Side-chain changes in a minibinder modelled against a bacterial nucleotidyltransferase domain

The starting design was a helical minibinder of 70 residues that had no well-defined placement on its target, a bacterial polymerase beta nucleotidyltransferase domain-containing protein. All structures were models, and every statement about binding is a prediction drawn from the modelled interface, not a measurement.

Target sequence: MRPPISNEVVDQEIGKAVDFLSHWPGVRRIWLFGSAAKGRRLDWRSDLDFAVEGMSSNERYRAWSELDERMRIPIDLVLLETADPAVRAEVLRWGKLLYEA

Starting binder sequence: MSFEESLAEYRERAKPMVAELKARGVSDESINARLRSEARTLMASLKVRSDDEWRDNYRRAPKVLIALVV

Co-folded model of the target and the binder:
């Protein structure tokens, strides 16, 4: 069984991501979703799933790439506006709202 | 099969799929999402010796595949 990532490290990385994404032009809301939002302990093969509202769709890959380079835990970045309906429903129902402009 | 070989093989198979989707008018965003998802599936099939190696591969694979769209 793989050792978990400490909660302090996870919280630091979430904070880093919120700081980065909240300063990206147009971003109005940021959620954490997926395993971390459900309270599951993460290990060093986990990722952090973020959803944002307000980012232009043609900027998603640049924002993801730039943020991922700064992170100790790999991230996924979803735009709420273009997300698959099941993902959008998960974010809105089970996601943790981290930032609202 | 090595990570690099697996990724290169998948990239060649993905080229005609990307070309077809572009010809049909599928947005770059949708194509990128599919490639990212498929890169994650590729990573799940690879045998690695350490968490560091896994994270390294997990980060690199999507970036290589997204280049097919740009």
């Amino acid at each position: 069984m793989r050792p978990p990532i400490s909660n302090e490290v996870v919280d630091q990385e979430i904070g880093k991501a919120v700081d980065f994404l909240s300063h990206w032009p147009g971003v109005r809301r940021i959620w954490l979703f997926g395993s971390a939002a459900k309270g599951r302990r993460l290990d060093w093969r986990s990722d952090l799933d973020f959803a944002v509202e307000g980012m232009s769709s043609n900027e998603r890959y640049r924002a993801w790439s730039e943020l991922d380079e700064r992170m100790r835990i790999p991230i996924d970045l979803v735009l709420l506006e273009t997300a698959d309906p099941a993902v959008r429903a998960e974010v809105l129902r089970w996601g943790k709202l981290l930032y609202e402009a | 099969m090595s990570f690099e070989e697996s990724l290169a093989e998948y990239r060649e198979r993905a080229k005609p799929m990307v070309a077809e989707l572009k010809a049909r008018g599928v947005s770059d965003e949708s194509i990128n999402a599919r490639l990212r998802s498929e890169a994650r599936t590729l990573m799940a099939s690879l045998k690695v010796r350490s968490d560091d190696e896994w994270r390294d591969n997990y980060r690199r694979a999507p970036k290589v595949l997204i280049a097919l769209v740009v």

Each mutant was built on, and compared with, the best design up to that point, called the baseline.

1. S27T was predicted to be neutral, and the starting design remained the baseline. The change added a methyl group to a loop residue while keeping its hydroxyl, but the threonine made no lasting contact with the target.

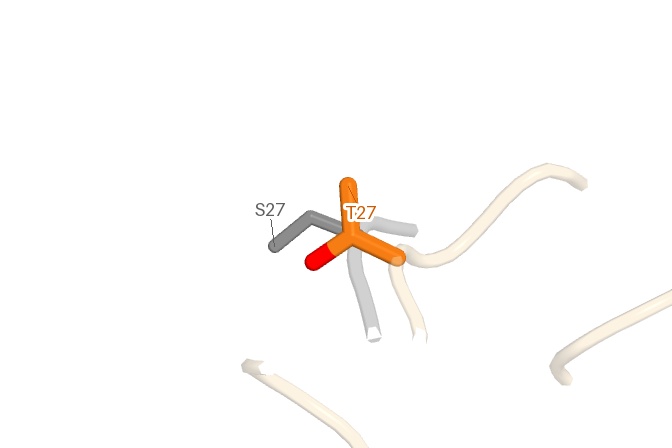
S27T, with no target residue near enough to draw; close-ups show old side chains in gray, new ones in orange and target residues in blue. Dashes in these pictures mark polar contacts in a single prediction; the description keeps to bonds found in a majority of the models.

2. R55K was predicted to diminish binding. Lysine kept the positive charge at this helix 3 position with fewer hydrogen-bond donors. Neither version docked reliably, so no contact could explain the decline.

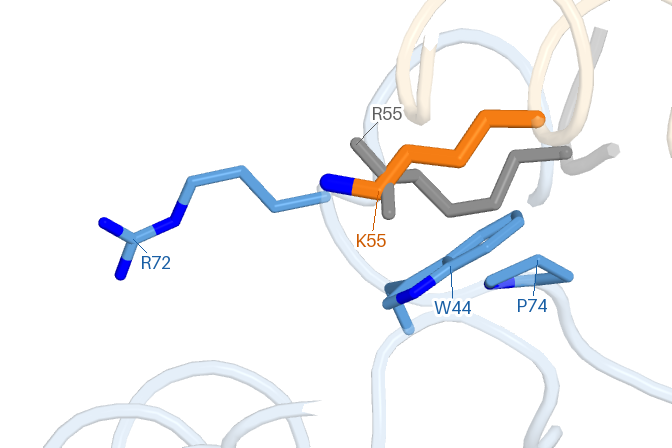
R55K with target W44, R72 and P74.

3. With A33S, R59Y and P62K, computed binding went down. Helix 2 gained a hydroxyl, while helix 3 gained an aromatic ring and lost a proline. The placement stayed uncertain, and the three effects could not be separated.

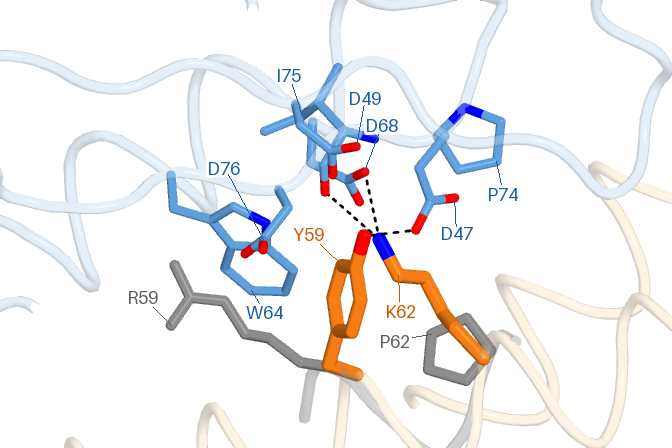
R59Y and P62K near target W64, D68, P74 and D76, with the old binder overlaid on the new pose.

4. R36H, R40I and Y58F were together predicted to be deleterious. They removed two arginines from helix 2 and a hydroxyl from helix 3, again without yielding a dependable pose.

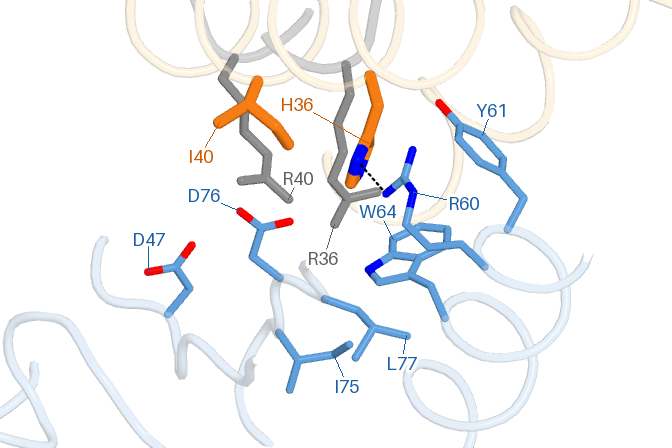
R36H and R40I near target D47, R60, W64 and D76.

5. R59W lowered computed binding. A bulky indole replaced a flexible, charged side chain in helix 3, but with the docking unresolved, the cause remained unclear.

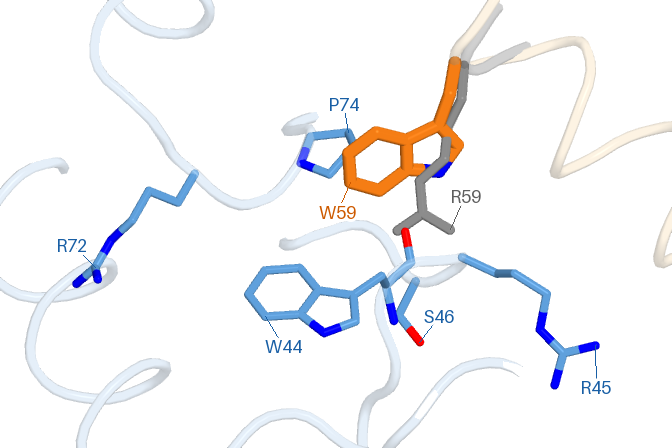
R59W near target W44, R45, R72 and P74, with the old binder overlaid on the new pose.

6. The combination of V48L, D51L and Y58E was predicted to diminish binding. It enlarged a loop residue and, in helix 3, removed one acidic group and put another in place of a ring. The binder still found no settled position.

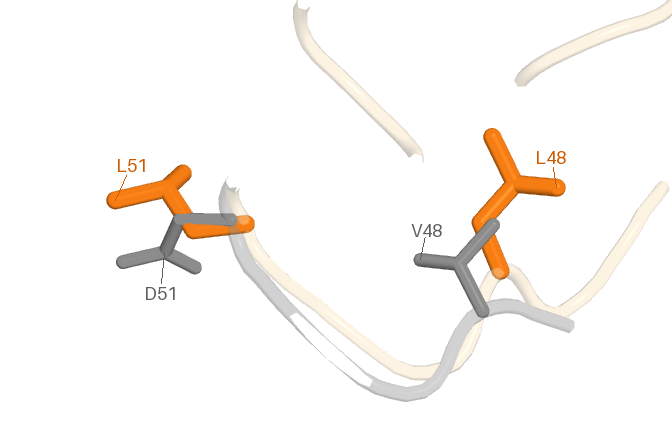
D51L and V48L, with the old binder overlaid on the new pose and no target residue close enough to draw.

7. S27T, R36K and P62A were predicted to boost binding greatly, and this mutant became the baseline. The binder now adopted a defined pose. Its T27 hydrogen-bonded to target D84, K36 in helix 2 formed a salt bridge with target D76, and A62 in helix 3 rested against target W64. Alanine suits a helix far better than proline, which lacks a backbone NH, so helix 3 may have become more regular. No single change could be credited, although mutant 1 showed that S27T was insufficient alone.

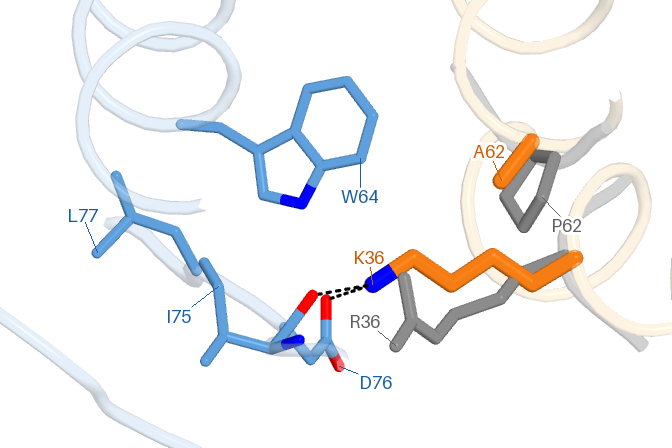
R36K and P62A with target W64, I75, D76 and L77, with the old binder overlaid on the new pose.

8. S30A left computed binding essentially unchanged and was not retained. The helix 2 serine had hydrogen-bonded to target D84, which alanine only grazed. That bond appeared dispensable, perhaps because binder T27 engaged the same aspartate.

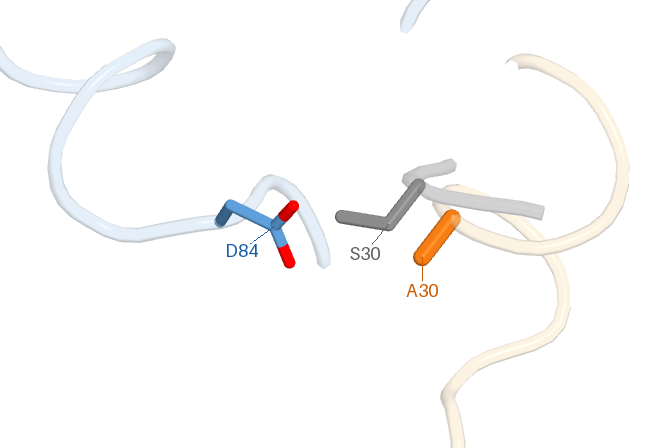
S30A with target D84.

9. With D51M, computed binding went down sharply. Near the start of helix 3, the aspartate had lain against target W44 and formed a salt bridge with target R45. With uncharged methionine the defined pose was lost, suggesting that this ion pair helped to anchor the binder.

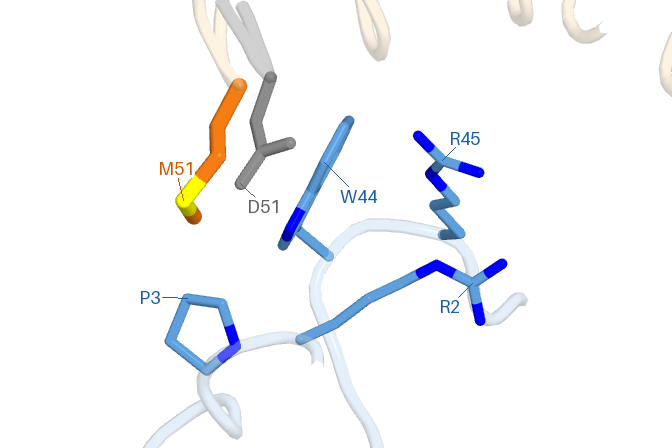
D51M with target R2, P3, W44 and R45.

10. Y58H was predicted to be strongly deleterious. The helix 3 tyrosine had packed against target P74, whereas histidine only brushed target P74 and D47. Aromatic rings stack well on proline, and the smaller, more polar imidazole probably covered it poorly. A new hydrogen bond from binder E29 to the backbone of target L79 did not compensate.

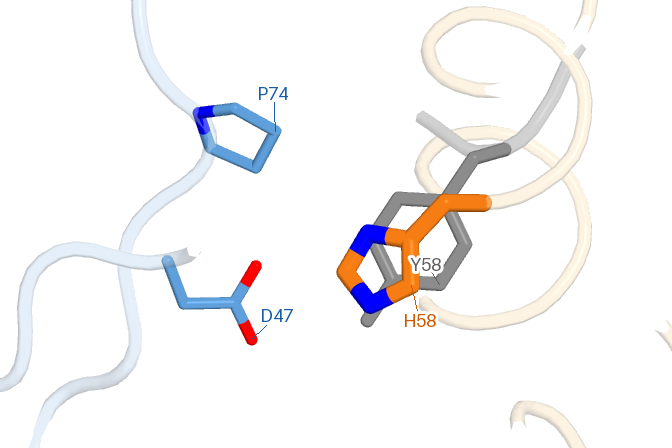
Y58H with target D47 and P74.

11. E29K, N32D and R59N were predicted to diminish binding severely. Binder E29 had packed against target V78 and V87, close to the like-charged D84, and binder N32 had skimmed target R60. Binder R59 had formed a salt bridge with target D68 and a hydrogen bond to the backbone of target M71. Although the two helix 2 changes looked electrostatically favorable, the mutant no longer docked reliably. The short asparagine at 59 may have been unable to reach its partners, but that change was not tested alone.

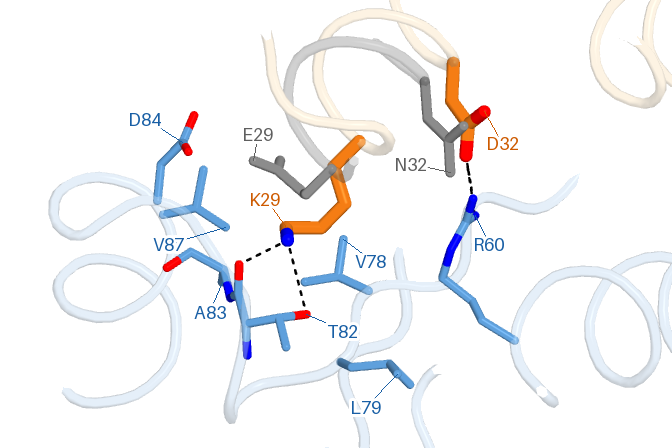
E29K and N32D near target R60, V78, D84 and V87.

12. N32K brought a large fall in computed binding. Where the neutral asparagine had made only glancing contact with target R60, the longer lysine pressed against it. Repulsion between the two positive charges was the likely cause.

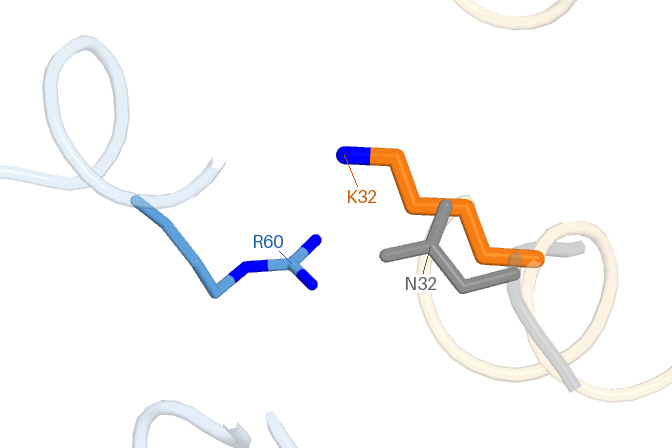
N32K with target R60.

13. R59K was predicted to be beneficial and was carried into the baseline. Lysine gave up the salt bridge to target D68 but still packed against that residue, and it hydrogen-bonded to the backbones of both target D68 and M71. Its compact ammonium group may have fitted among these carbonyls better than the broad guanidinium of arginine.

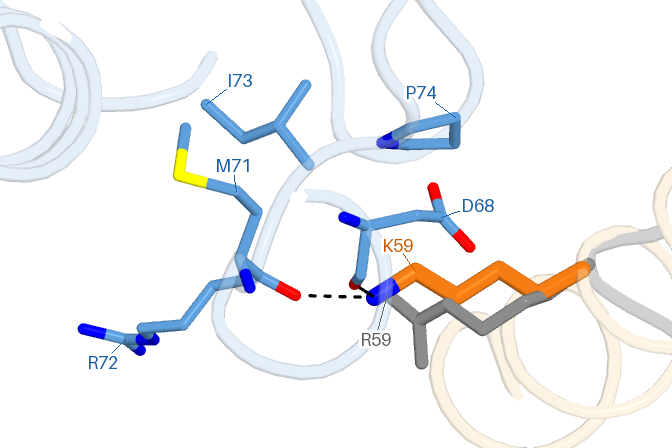
R59K with target D68, M71, R72, I73 and P74.

14. With I66F, computed binding went up, and the change joined the baseline. Both side chains, late in helix 3, packed against target Y61 and W64, but the phenyl ring presumably offered this aromatic pair a broader surface. Elsewhere, binder K36 gained a salt bridge with target D47, which may also have contributed.

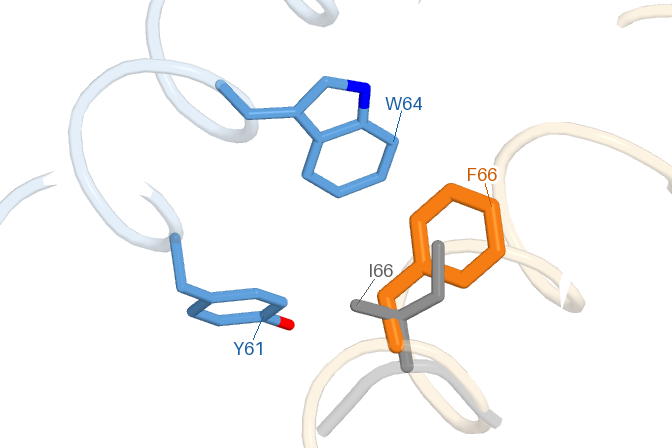
I66F with target Y61 and W64.

15. K59R, A62R and F66N were jointly predicted to be deleterious. Binder R59 regained the salt bridge with target D68 and added a hydrogen bond to the backbone of target I73. Binder R62 stayed on target W64 and paired with target D76, while binder R55 picked up contacts with target W44. Binder N66 still touched target Y61 and W64, but with a small polar amide. The added ion pairs plausibly failed to offset the loss of the ring and of lysine 59, each favored in a single change.

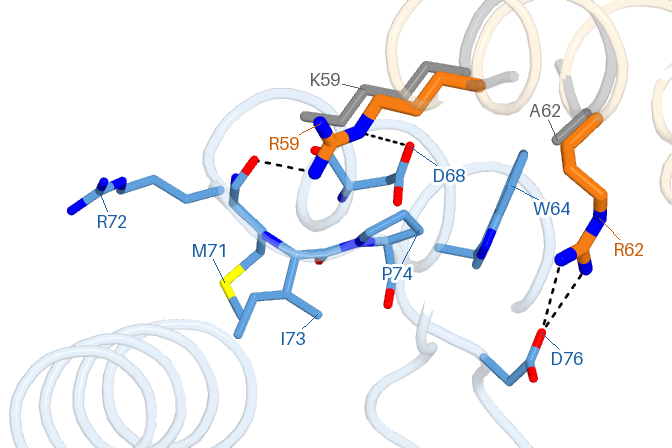
K59R and A62R near target W64, D68, M71, I73 and D76.

16. For D51E, W54D and A62N, computed binding dropped steeply. Binder E51 contacted target P3 and hydrogen-bonded to target W44, but lacked the aspartate's salt bridge to target R45. Binder D54 paired with target R2 and R45, in place of an indole that had lain against R45. Binder N62 made only marginal contact with target W64, and binder E29 lost its hold on target A83 and D84. Reduced packing may have outweighed the new charge pairs and a hydrogen bond gained between binder Y58 and target D47.

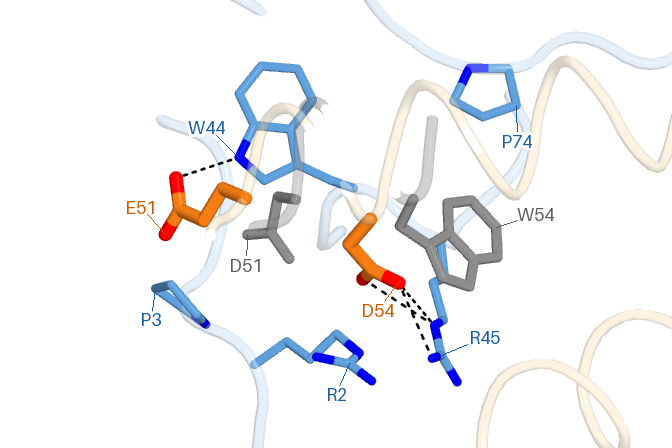
W54D and D51E near target R2, P3, W44 and R45.

17. E29S, Y58R and A67G were predicted to diminish binding greatly. Binder E29 had packed against target A83, D84 and V87 and bonded to the D84 backbone, whereas serine scarcely reached this loop. Binder R58 stayed on target P74 and formed salt bridges with target D47 and D76, but glycine at 67 largely let go of target Y61. Shrinking two contact residues, losing the tyrosine ring and placing flexible glycine in a helix could each have contributed.

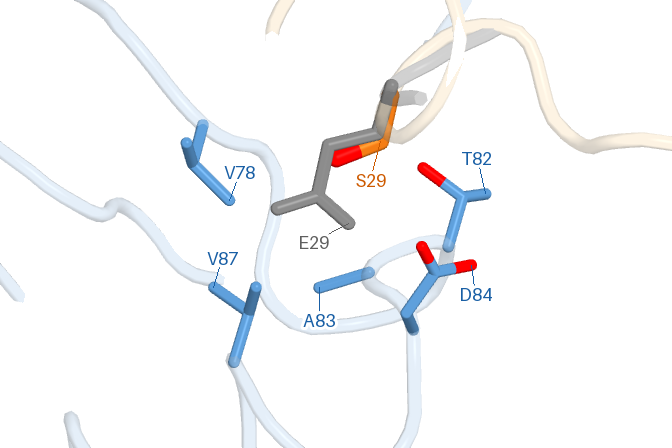
E29S with target V78, T82, A83, D84 and V87.

18. With K36R, A62G and K63R, computed binding went down. Binder R36 kept the salt bridge to target D47 but exchanged that to D76 for a hydrogen bond to the backbone of target I75. Glycine at 62 lacked the methyl group that had rested on target W64. Binder R63 still contacted target Y61, W64 and S65, but its salt bridge moved from target E69 to D68. Weaker contact with target D76 and W64 was a plausible explanation, although the changes were not separated.

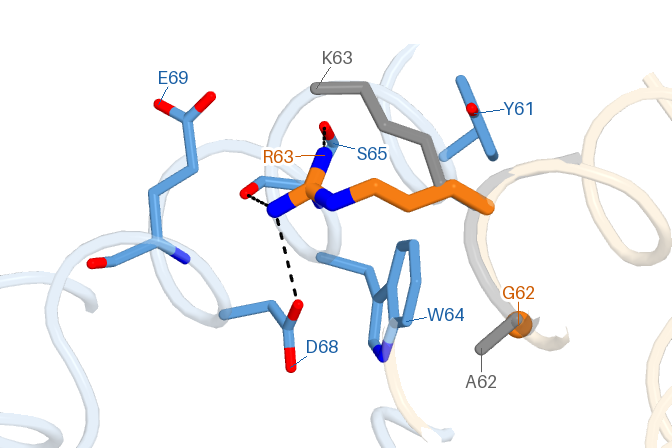
K63R and A62G with target Y61, W64, S65, D68 and E69.

The best design overall was mutant 14, carrying S27T, R36K, R59K, P62A and I66F. It had a confidently modelled interface and was predicted to bind far better than the starting design.

Final binder sequence: MSFEESLAEYRERAKPMVAELKARGVTDESINARLKSEARTLMASLKVRSDDEWRDNYKRAAKVLFALVV

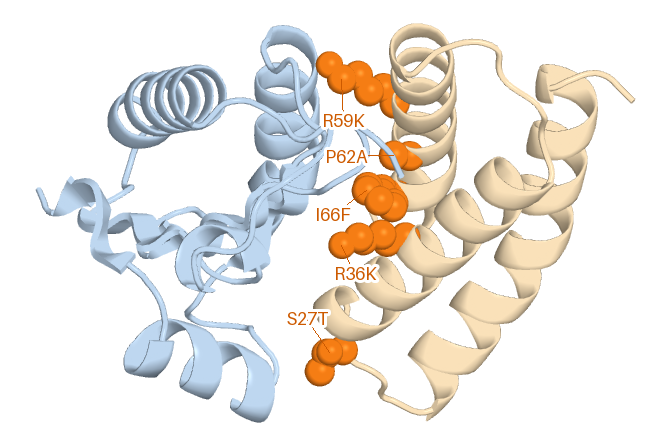
The final complex, with the target in pale blue, the binder in pale orange and side chains differing from the start as orange spheres.

On this target, the predictions favored nonpolar packing by helix 3, flanked by well-placed charges. Target Y61 and W64 were best served by phenylalanine at binder position 66, with alanines at 62 and 67 and valine at 70 alongside. Target P74 favored tyrosine at 58, and target R45 favored aspartate at 51, with binder W54 packed nearby. Lysine was preferred at 59, facing the backbones of target D68 and M71. In the final model, binder K36 paired with target D47 and D76, binder R40 with target D47, and binder K63 with target E69. Binder T27 and E29 held the loop around target D84, where the hydroxyl of binder S30 was optional.

The predictions argued against a positive charge at binder position 32, beside target R60, and against methionine at 51 or histidine at 58. Less directly, from combined changes, they disfavored proline at 62, glycine at 62 or 67, and a small polar residue at 54 or 66. Extra salt bridges did not rescue computed binding in the mutants that also gave up an aromatic side chain.